Antibody Fv design against 5-hydroxyisourate hydrolase

The target is 5-hydroxyisourate hydrolase: MSATLSSHILDTHLGKPAADVAVTLHRVQDNGVATLLAHGTTNSDGRVTPDAWQFDTAIDSTERQLNIGRYTVTFDTQSYFDAQQLTAFYPQVVIDFVVNDASHYHVPLLLSAHGYSTYRGS

The starting Fv, numbered sequentially along each chain, is: VH: QVQLVQSGAEVKKPGASVKVSCKASGYTFTEAFIHWVRQAPGQGLEWMGYILPLFDMIKYNEKFKGKATMTSDTSASTAYMELSSLRSDDTAVYYCARSEIFDMLRFDYWGQGTTVTVSS VL: DIVMTQSPSTLSASVGDRVTITCKASQSIEYYLAWYQQKPGKAPKLLISDASTLQSGVPSRFSGSGSGTEFTLTISSLQPDDFATYFCQQTYIGPTTFGQGTKLEIK

Predicted starting complex, target first:
Amino acid sequence: MSATLSSHILDTHLGKPAADVAVTLHRVQDNGVATLLAHGTTNSDGRVTPDAWQFDTAIDSTERQLNIGRYTVTFDTQSYFDAQQLTAFYPQVVIDFVVNDASHYHVPLLLSAHGYSTYRGS
Amino acid sequence: QVQLVQSGAEVKKPGASVKVSCKASGYTFTEAFIHWVRQAPGQGLEWMGYILPLFDMIKYNEKFKGKATMTSDTSASTAYMELSSLRSDDTAVYYCARSEIFDMLRFDYWGQGTTVTVSS
Amino acid sequence: DIVMTQSPSTLSASVGDRVTITCKASQSIEYYLAWYQQKPGKAPKLLISDASTLQSGVPSRFSGSGSGTEFTLTISSLQPDDFATYFCQQTYIGPTTFGQGTKLEIK
């Protein structure tokens, strides 16, 4: 069984989920080369659920999942701040993480114009 | 089941301080907000601020900056609010309330309240 | 700060009545409104979030509606347990603010 991944964005300034944020997932190879694996968009709840990822169809079907390895998730925060007419100090947020087993991984983002936090959620 | 249990009633003189505790159980303490809400006698509810223990992330309503200090002790699953330089108009019931991280302003569980009475 | 104004301040009603409590916001808060019930000496209890979403364990006789600046809480058939004070809360923008309350009393 492969791992699953979800993400969730809270706008800590507004106290609301951040909807319609584009998110991309890359597999990072041992040589450091990052390969696009999937993309998603946060829903009205600010979530990318495990089944919402759109895997790149050019990738072999056995690789269209979260195998053990290193990944980055990238949040397009530039577009989010632009929509609010705010200056984007964080035009994107990149979170580098490791999948070590077939469990569920939750990589949330707590975001404001001048700071962000992430943690390994459940 | 989720439960918030607050410390008992306090009677204080003007100028003193008081520290109210809020012990949480039934959920992962660090992964939810604890808000503080006051209710003066015969009055409505007034939000004072929050703490998110995971990052010690704290925000005060501007009205209470300098009056209230919010802290937490993760090892005891307990949030605290200290009120300083007490005045008679600080007499109120003080509630703690929980919200989930991604439903930040929905106060789904409340403590029983702590009555603080400030009189000479 | 967004001012939340409830009406009426006090409402007298009998068991079995249909009652409606109104909450007005000083600016549009879209649907970001919650309702709480508070009995004397007790903490508030969340009834409704997002204007109309009933919380688990809350009787179906409670309902909420509205958007923008005007919202209502309706109790379709009043029960003895429903005599309490009700508060609305805007959850649109910080600082979150509450209405002054509506006391529902036995007639």
């Amino acid at each position: 069984m492969s791992a699953t991944l979800s993400s969730h964005i809270l706008d800590t300034h507004l106290g609301k989920p951040a909807a319609d944020v584009a998110v991309t997932l890359h597999r990072v190879q041992d040589n450091g080369v990052a390969t696009l694996l999937a993309h998603g968009t946060t829903n009205s709840d600010g979530r990318v659920t495990p089944d919402a990822w759109q895997f790149d169809t050019a990738i072999d079907s056995t690789e269209r999942q979260l195998n053990i390895g290193r990944y980055t998730v990238t949040f397009d925060t530039q577009s989010y701040f632009d929509a609010q007419q705010l200056t984007a100090f964080y035009p994107q947020v990149v979170i580098d993480f490791v999948v070590n087993d077939a469990s569920h991984y939750h990589v949330p983002l707590l975001l404001s114009a001048h700071g962000y936090s992430t943690y390994r959620g459940s | 089941q989720v439960q918030l249990v607050q410390s008992g009633a306090e009677v204080k003189k003007p100028g003193a301080s008081v520290k109210v505790s809020c012990k949480a159980s039934g959920y992962t303490f660090t992964e939810a907000f604890i808000h503080w809400v006051r209710q003066a006698p015969g009055q409505g509810l007034e939000w004072m601020g929050y703490i998110l223990p995971l990052f010690d992330m704290i925000k005060y309503n501007e009205k209470f900056k300098g009056k209230a200090t919010m802290t937490s002790d993760t090892s005891a699953s307990t949030a605290y609010m200290e009120l300083s330089s007490l005045r008679s108009d600080d007499t109120a019931v003080y509630y703690c309330a929980r919200s989930e991280i991604f439903d930040m302003l929905r106060f789904d569980y409340w403590g029983q309240g702590t009555t603080v009475t400030v009189s000479s | 700060d967004i001012v939340m104004t409830q009406s009426p301040s006090t409402l007298s009603a009998s068991v079995g009545d249909r009652v409606t409590i109104t909450c007005k916001a000083s600016q549009s808060i879209e649907y970001y409104l919650a309702w709480y019930q508070q009995k004397p000496g007790k903490a508030p209890k969340l009834l409704i979030s997002d204007a109309s979403t009933l919380q688990s364990g809350v009787p179906s006789r409670f309902s909420g509606s509205g958007s923008g600046t005007e919202f209502t809480l309706t109790i379709s058939s009043l029960q003895p347990d429903d005599f309490a004070t009700y508060f609305c809360q805007q959850t649109y923008i910080g600082p979150t603010t509450f209405g002054q309350g509506t006391k529902l009393e036995i007639k």

All structures and binding outcomes here are computed predictions, and none comes from an experiment.

Trial 1 makes heavy-chain F102Y and light-chain Y92W, and ranks lower than the starting design. Both changes keep an aromatic ring and add bulk, but neither design is placed reliably on the target, so contacts cannot explain the difference.

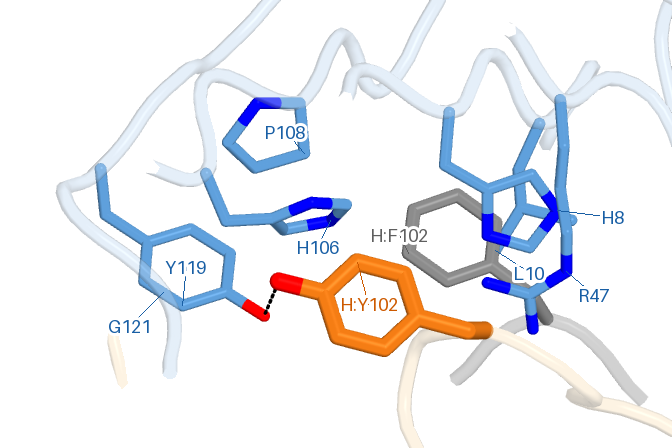
Heavy-chain F102Y, with the old side chain in gray, the new one in orange, and target residues including His8 and Pro108 in blue. Here and below, any dashes link polar atoms that lie close in one sampled model; the discussion ignores those that don't recur across predictions.

Trial 2 makes heavy-chain L54M and M57I in the starting design, and predicted binding is improved. A defined binding mode now appears, in which these CDR-H2 residues face a largely nonpolar patch. Met54 rests against target Tyr119, and Ile57 grazes target Leu110 and Ser117. Flexible methionine may fit the tyrosine ring well, though either change could be responsible. Both are carried forward.

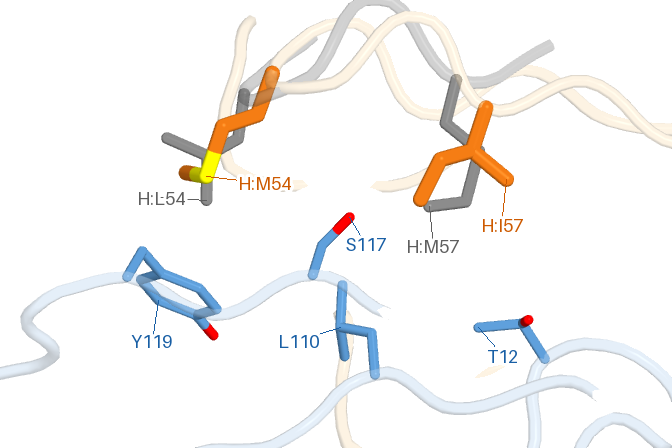
Heavy-chain L54M and M57I with target Thr12, Leu110, Ser117 and Tyr119.

Trial 3, heavy-chain F55T and F102S, is predicted to bind far worse than the best design so far. Before the changes, Phe55 covers target Leu110, Ser117 and Tyr119, while Phe102 in CDR-H3 lies against target His8 and Pro108. Afterward the Fv has no dependable placement. Small polar side chains probably cannot replace the surface these rings bury.

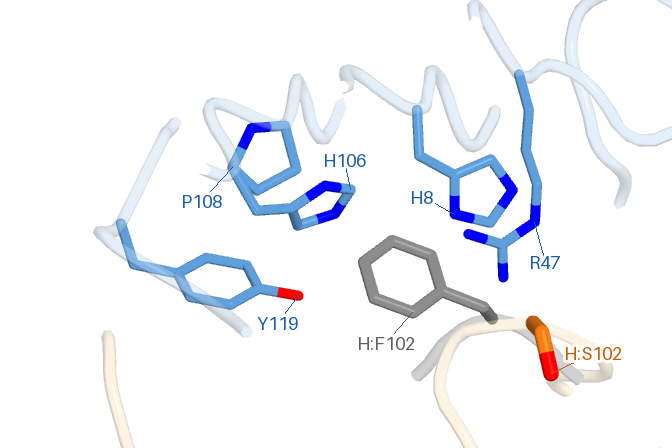
Heavy-chain F102S with target residues including His8 and Pro108.

Trial 4 combines heavy-chain K59Y and M104N, and ranks far lower. Lys59 in CDR-H2 otherwise hydrogen-bonds to target His13, and Met104 in CDR-H3 sits against target Leu10, Thr12 and Gly15. With the replacements, the binding mode becomes uncertain. Losing the lysine's bond could be costly, as could putting a polar amide beside a leucine.

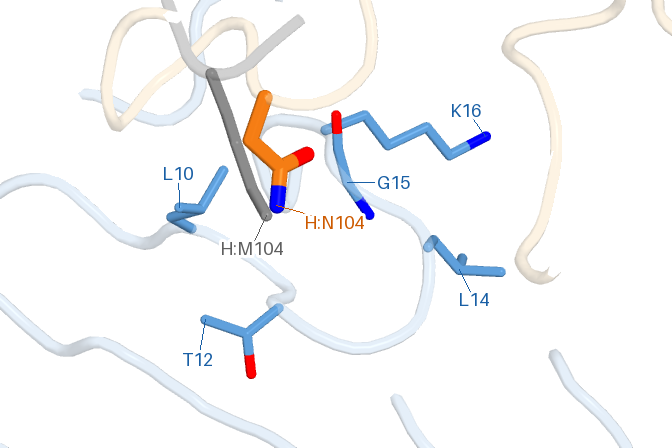
Heavy-chain M104N with target residues including Leu10, Thr12 and Gly15.

In trial 5, heavy-chain K59T and M104Y, predicted binding is greatly reduced. The Fv again lacks a settled position. Threonine may be too short to reach target His13, and a rigid ring may fit poorly where methionine bends against target Leu10. Since the same positions change together as in trial 4, their effects remain entangled.

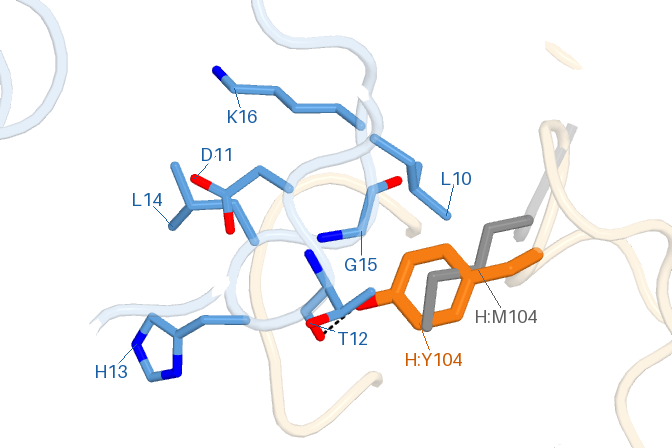
Heavy-chain M104Y with the target stretch from Leu10 to Lys16.

Trial 6 pairs heavy-chain I101H with light-chain I93E and is computed to be strongly unfavorable. Heavy-chain Ile101 contacts target Tyr119, and light-chain Ile93 in CDR-L3 contacts target Leu14, whereas the variant yields no trustworthy complex. Polar or charged groups are expensive to remove from water, which may make them poor substitutes at these hydrophobic contacts.

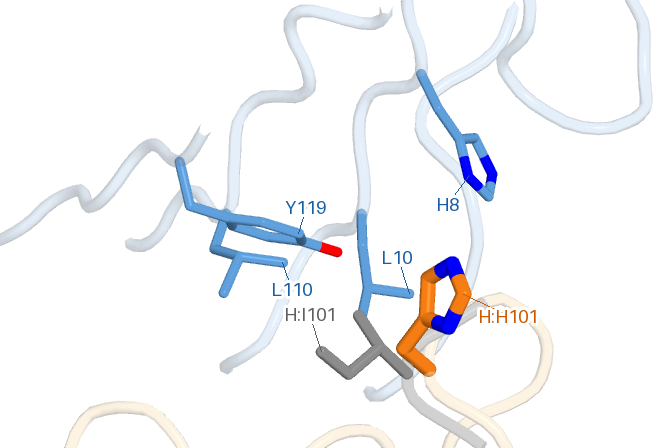
Heavy-chain I101H with target His8, Leu10, Leu110 and Tyr119.

Trial 7, heavy-chain M104L and light-chain Y92E, is inferior by the score. It replaces the methionine lying on target Leu10, Thr12 and Gly15, and a tyrosine that at this stage only skims target Leu14 and Lys16. No clear binding mode remains. Leucine preserves hydrophobicity, so the cost may come from its branched shape or from the glutamate.

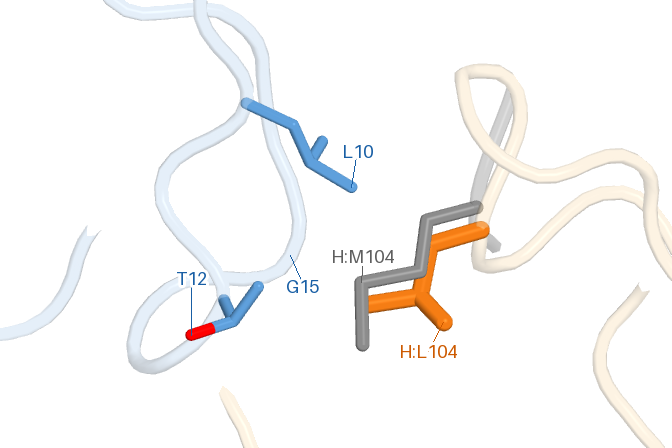
Heavy-chain M104L with target Leu10, Thr12 and Gly15.

Trial 8 makes heavy-chain M54V and F102Q, and is predicted to bind much worse. The original side chains meet target Tyr119 and target His8 and Pro108, respectively, while the new ones cannot be located with confidence. Valine has less reach than methionine, and glutamine, like serine in trial 3, lacks a flat nonpolar face. Either loss could matter.

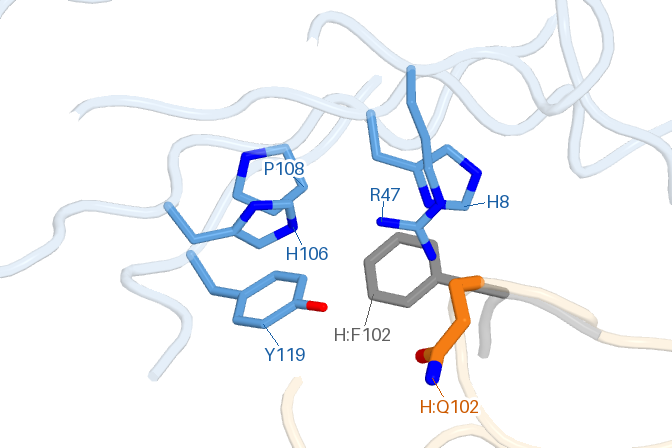
Heavy-chain F102Q with target residues including His8 and Pro108.

Trial 9 makes light-chain Y31K and G94L, and is predicted to bind much better. Leu94 in CDR-L3 keeps glycine's main-chain hydrogen bond to the backbone of target Leu14 and adds packing against target Leu14 and Gly15. Light-chain Ile93 also gains contact with target Lys16, while heavy-chain Leu105 eases away from target Gly15. Light-chain position 31 has no consistent target contact with either residue. The added nonpolar surface of Leu94 is therefore the likelier cause, although it is not tested alone. Both changes are carried forward.

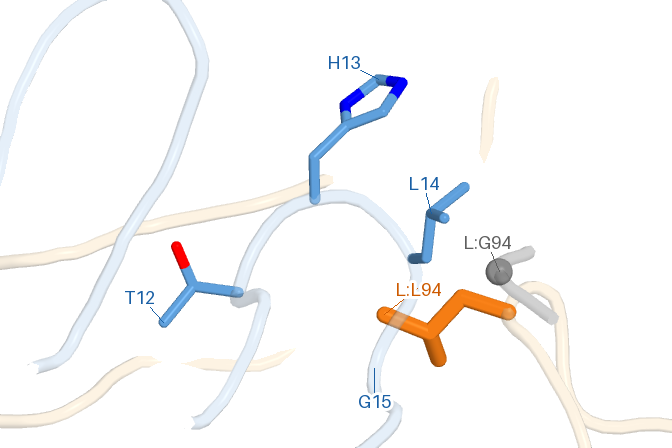
Light-chain G94L with target Thr12, His13, Leu14 and Gly15.

Trial 10, heavy-chain F55Y and L105G, ranks far lower than the best design so far. Tyr55 keeps contact with target Ser117 and hydrogen-bonds to the backbone of target Thr118, but gives up phenylalanine's packing against target Leu110 and Tyr119. Gly105 loses a faint contact with target Gly15. The new bond may not repay the lost hydrophobic contact, or glycine may loosen CDR-H3.

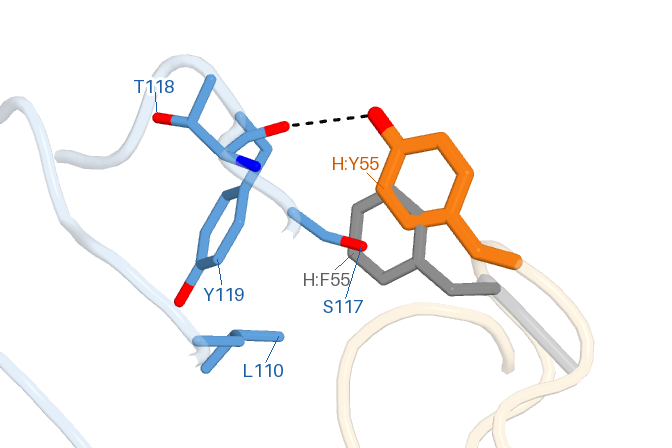
Heavy-chain F55Y with target Leu110, Ser117, Thr118 and Tyr119.

Trial 11 combines heavy-chain I57L with light-chain Y32K, and is computed to be favorable. Heavy-chain position 57 trades marginal contacts with target Leu110 and Ser117 for firmer packing against target Thr12, and heavy-chain Phe102 gains contact with target Leu110. In CDR-L1, Tyr32 brushes target Ser44 and Asp45, whereas Lys32 brushes only Asp45. Leucine's shape may fit better, and lysine may add some attraction to the aspartate. Both changes are kept.

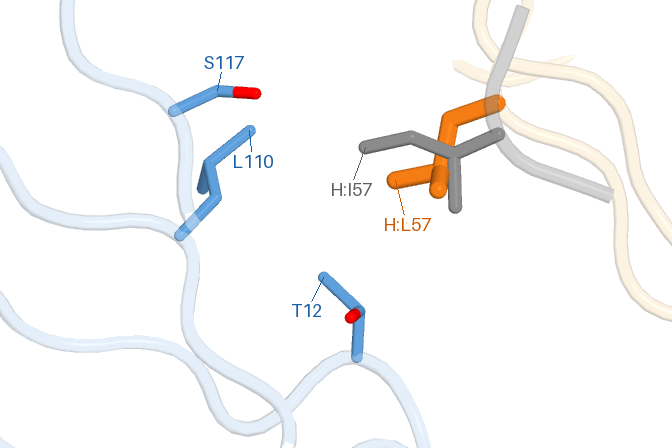
Heavy-chain I57L with target Thr12, Leu110 and Ser117.

In trial 12, heavy-chain L105F and light-chain Y92F, predicted binding is sharply reduced. In the best design so far, light-chain Tyr92 both lies against target Lys16 and hydrogen-bonds to it, but Phe92 keeps only the packing. Heavy-chain Phe105 presses closer to target Gly15 than leucine does, while heavy-chain Lys59 and Met104 lose their packing against target His13 and Leu10, respectively. The missing hydroxyl or crowding by Phe105 could account for the result.

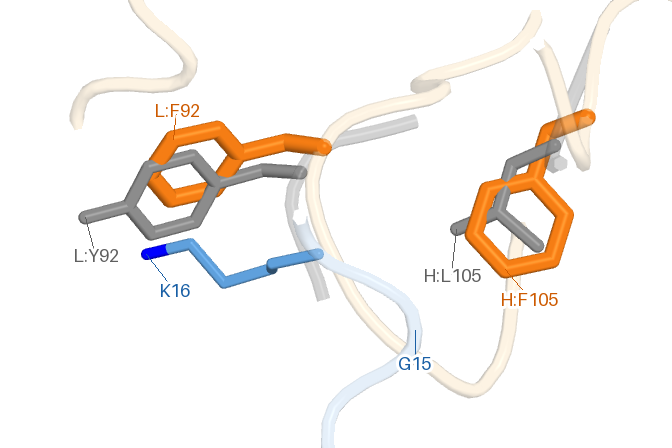
Light-chain Y92F and heavy-chain L105F with target Gly15 and Lys16.

Trial 13, light-chain Y92K and L94H, is far inferior by the score. Lys92 makes only glancing contact with target Leu14 and Lys16, without tyrosine's hydrogen bond, and heavy-chain Lys59 loses its bond to target His13. His94 retains leucine's backbone bond and packing partners. This points toward position 92, where a positive charge may be repelled by target Lys16, though the histidine could also contribute.

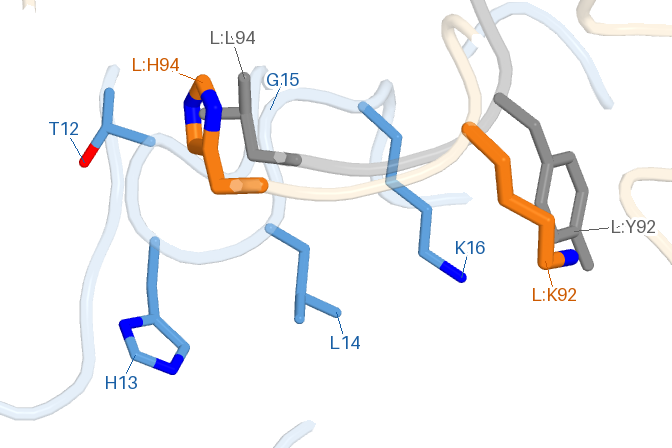
Light-chain Y92K and L94H with the target stretch from Thr12 to Lys16.

Trial 14 pairs heavy-chain L105F with light-chain Y92N, and ranks much lower. Asn92 hydrogen-bonds to target Lys16 but lacks the ring's packing, and Phe105 again meets target Gly15. Light-chain Ile93 loses its packing against target Lys16, and heavy-chain Lys59 loses both its bond and its packing with target His13. Together with trials 12 and 13, this suggests that Tyr92 is useful for both ring and hydroxyl, although it is never changed alone.

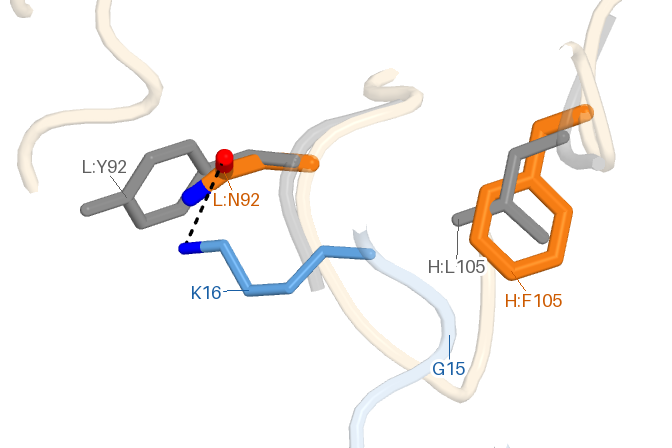
Light-chain Y92N and heavy-chain L105F with target Gly15 and Lys16.

Trial 15 makes heavy-chain A32F and D56N, and predicted binding is essentially unchanged. Neither position, in CDR-H1 and CDR-H2 respectively, holds a lasting contact with the target before or after, which probably explains the tolerance. The changes are not kept.

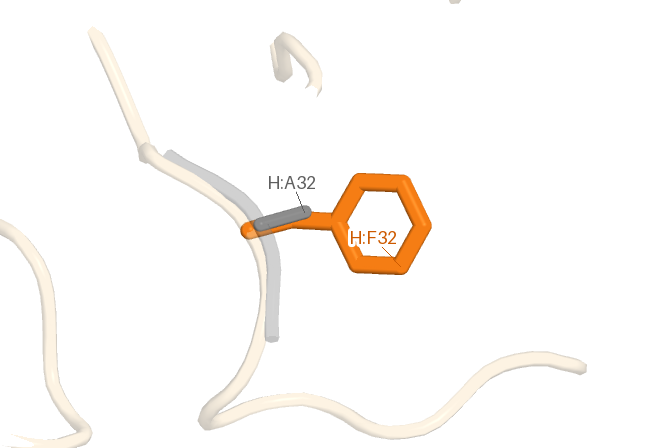
Heavy-chain A32F, with no target residue near enough to be drawn.

The best design overall comes from trial 11 and ranks far higher than the start, with a confidently predicted interface. Relative to the start, it carries heavy-chain L54M and M57L and light-chain Y31K, Y32K and G94L.

Its sequence is: VH: QVQLVQSGAEVKKPGASVKVSCKASGYTFTEAFIHWVRQAPGQGLEWMGYILPMFDLIKYNEKFKGKATMTSDTSASTAYMELSSLRSDDTAVYYCARSEIFDMLRFDYWGQGTTVTVSS VL: DIVMTQSPSTLSASVGDRVTITCKASQSIEKKLAWYQQKPGKAPKLLISDASTLQSGVPSRFSGSGSGTEFTLTISSLQPDDFATYFCQQTYILPTTFGQGTKLEIK

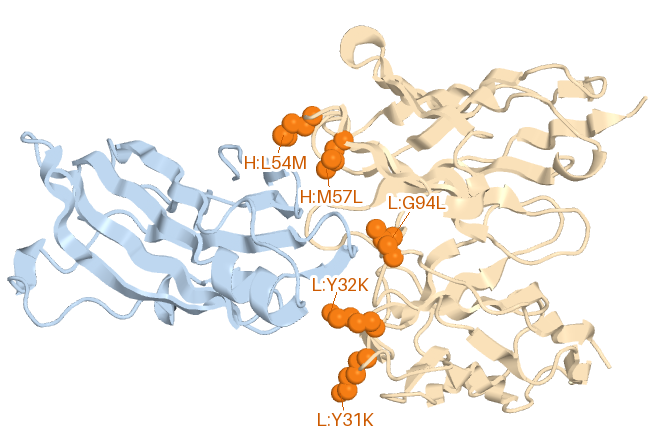
The final complex, with the target in pale blue, the Fv in pale orange and the side chains that differ from the start as orange spheres.

The predictions favor a binder that covers the target's strands and the neighboring Tyr119 with hydrophobic side chains. Heavy-chain Phe55 spans target Leu110, Ser117 and Tyr119, with heavy-chain Met54 and Ile101 also on that tyrosine. Heavy-chain Phe102 covers target His8, Leu10, Pro108 and Leu110, while heavy-chain Phe33 and the flexible Met104 also meet target Leu10.

Along the target stretch from Thr12 to Lys16, they favor packing combined with hydrogen bonds. Heavy-chain Tyr50 bonds to the backbone of target Thr12, heavy-chain Leu57 rests on that residue, and heavy-chain Lys59 bonds to target His13. The light chain supplies Tyr92 for target Lys16, and the nonpolar Ile93 and Leu94 around target Leu14, with Leu94 also making a backbone bond.

Because every trial pairs changes, advice on single positions is an inference. With that limit, the predictions disfavor more polar residues at heavy-chain 55, 101 and 102, replacement of heavy-chain Lys59, heavy-chain Met104 or light-chain Tyr92, and either glycine or phenylalanine at heavy-chain 105.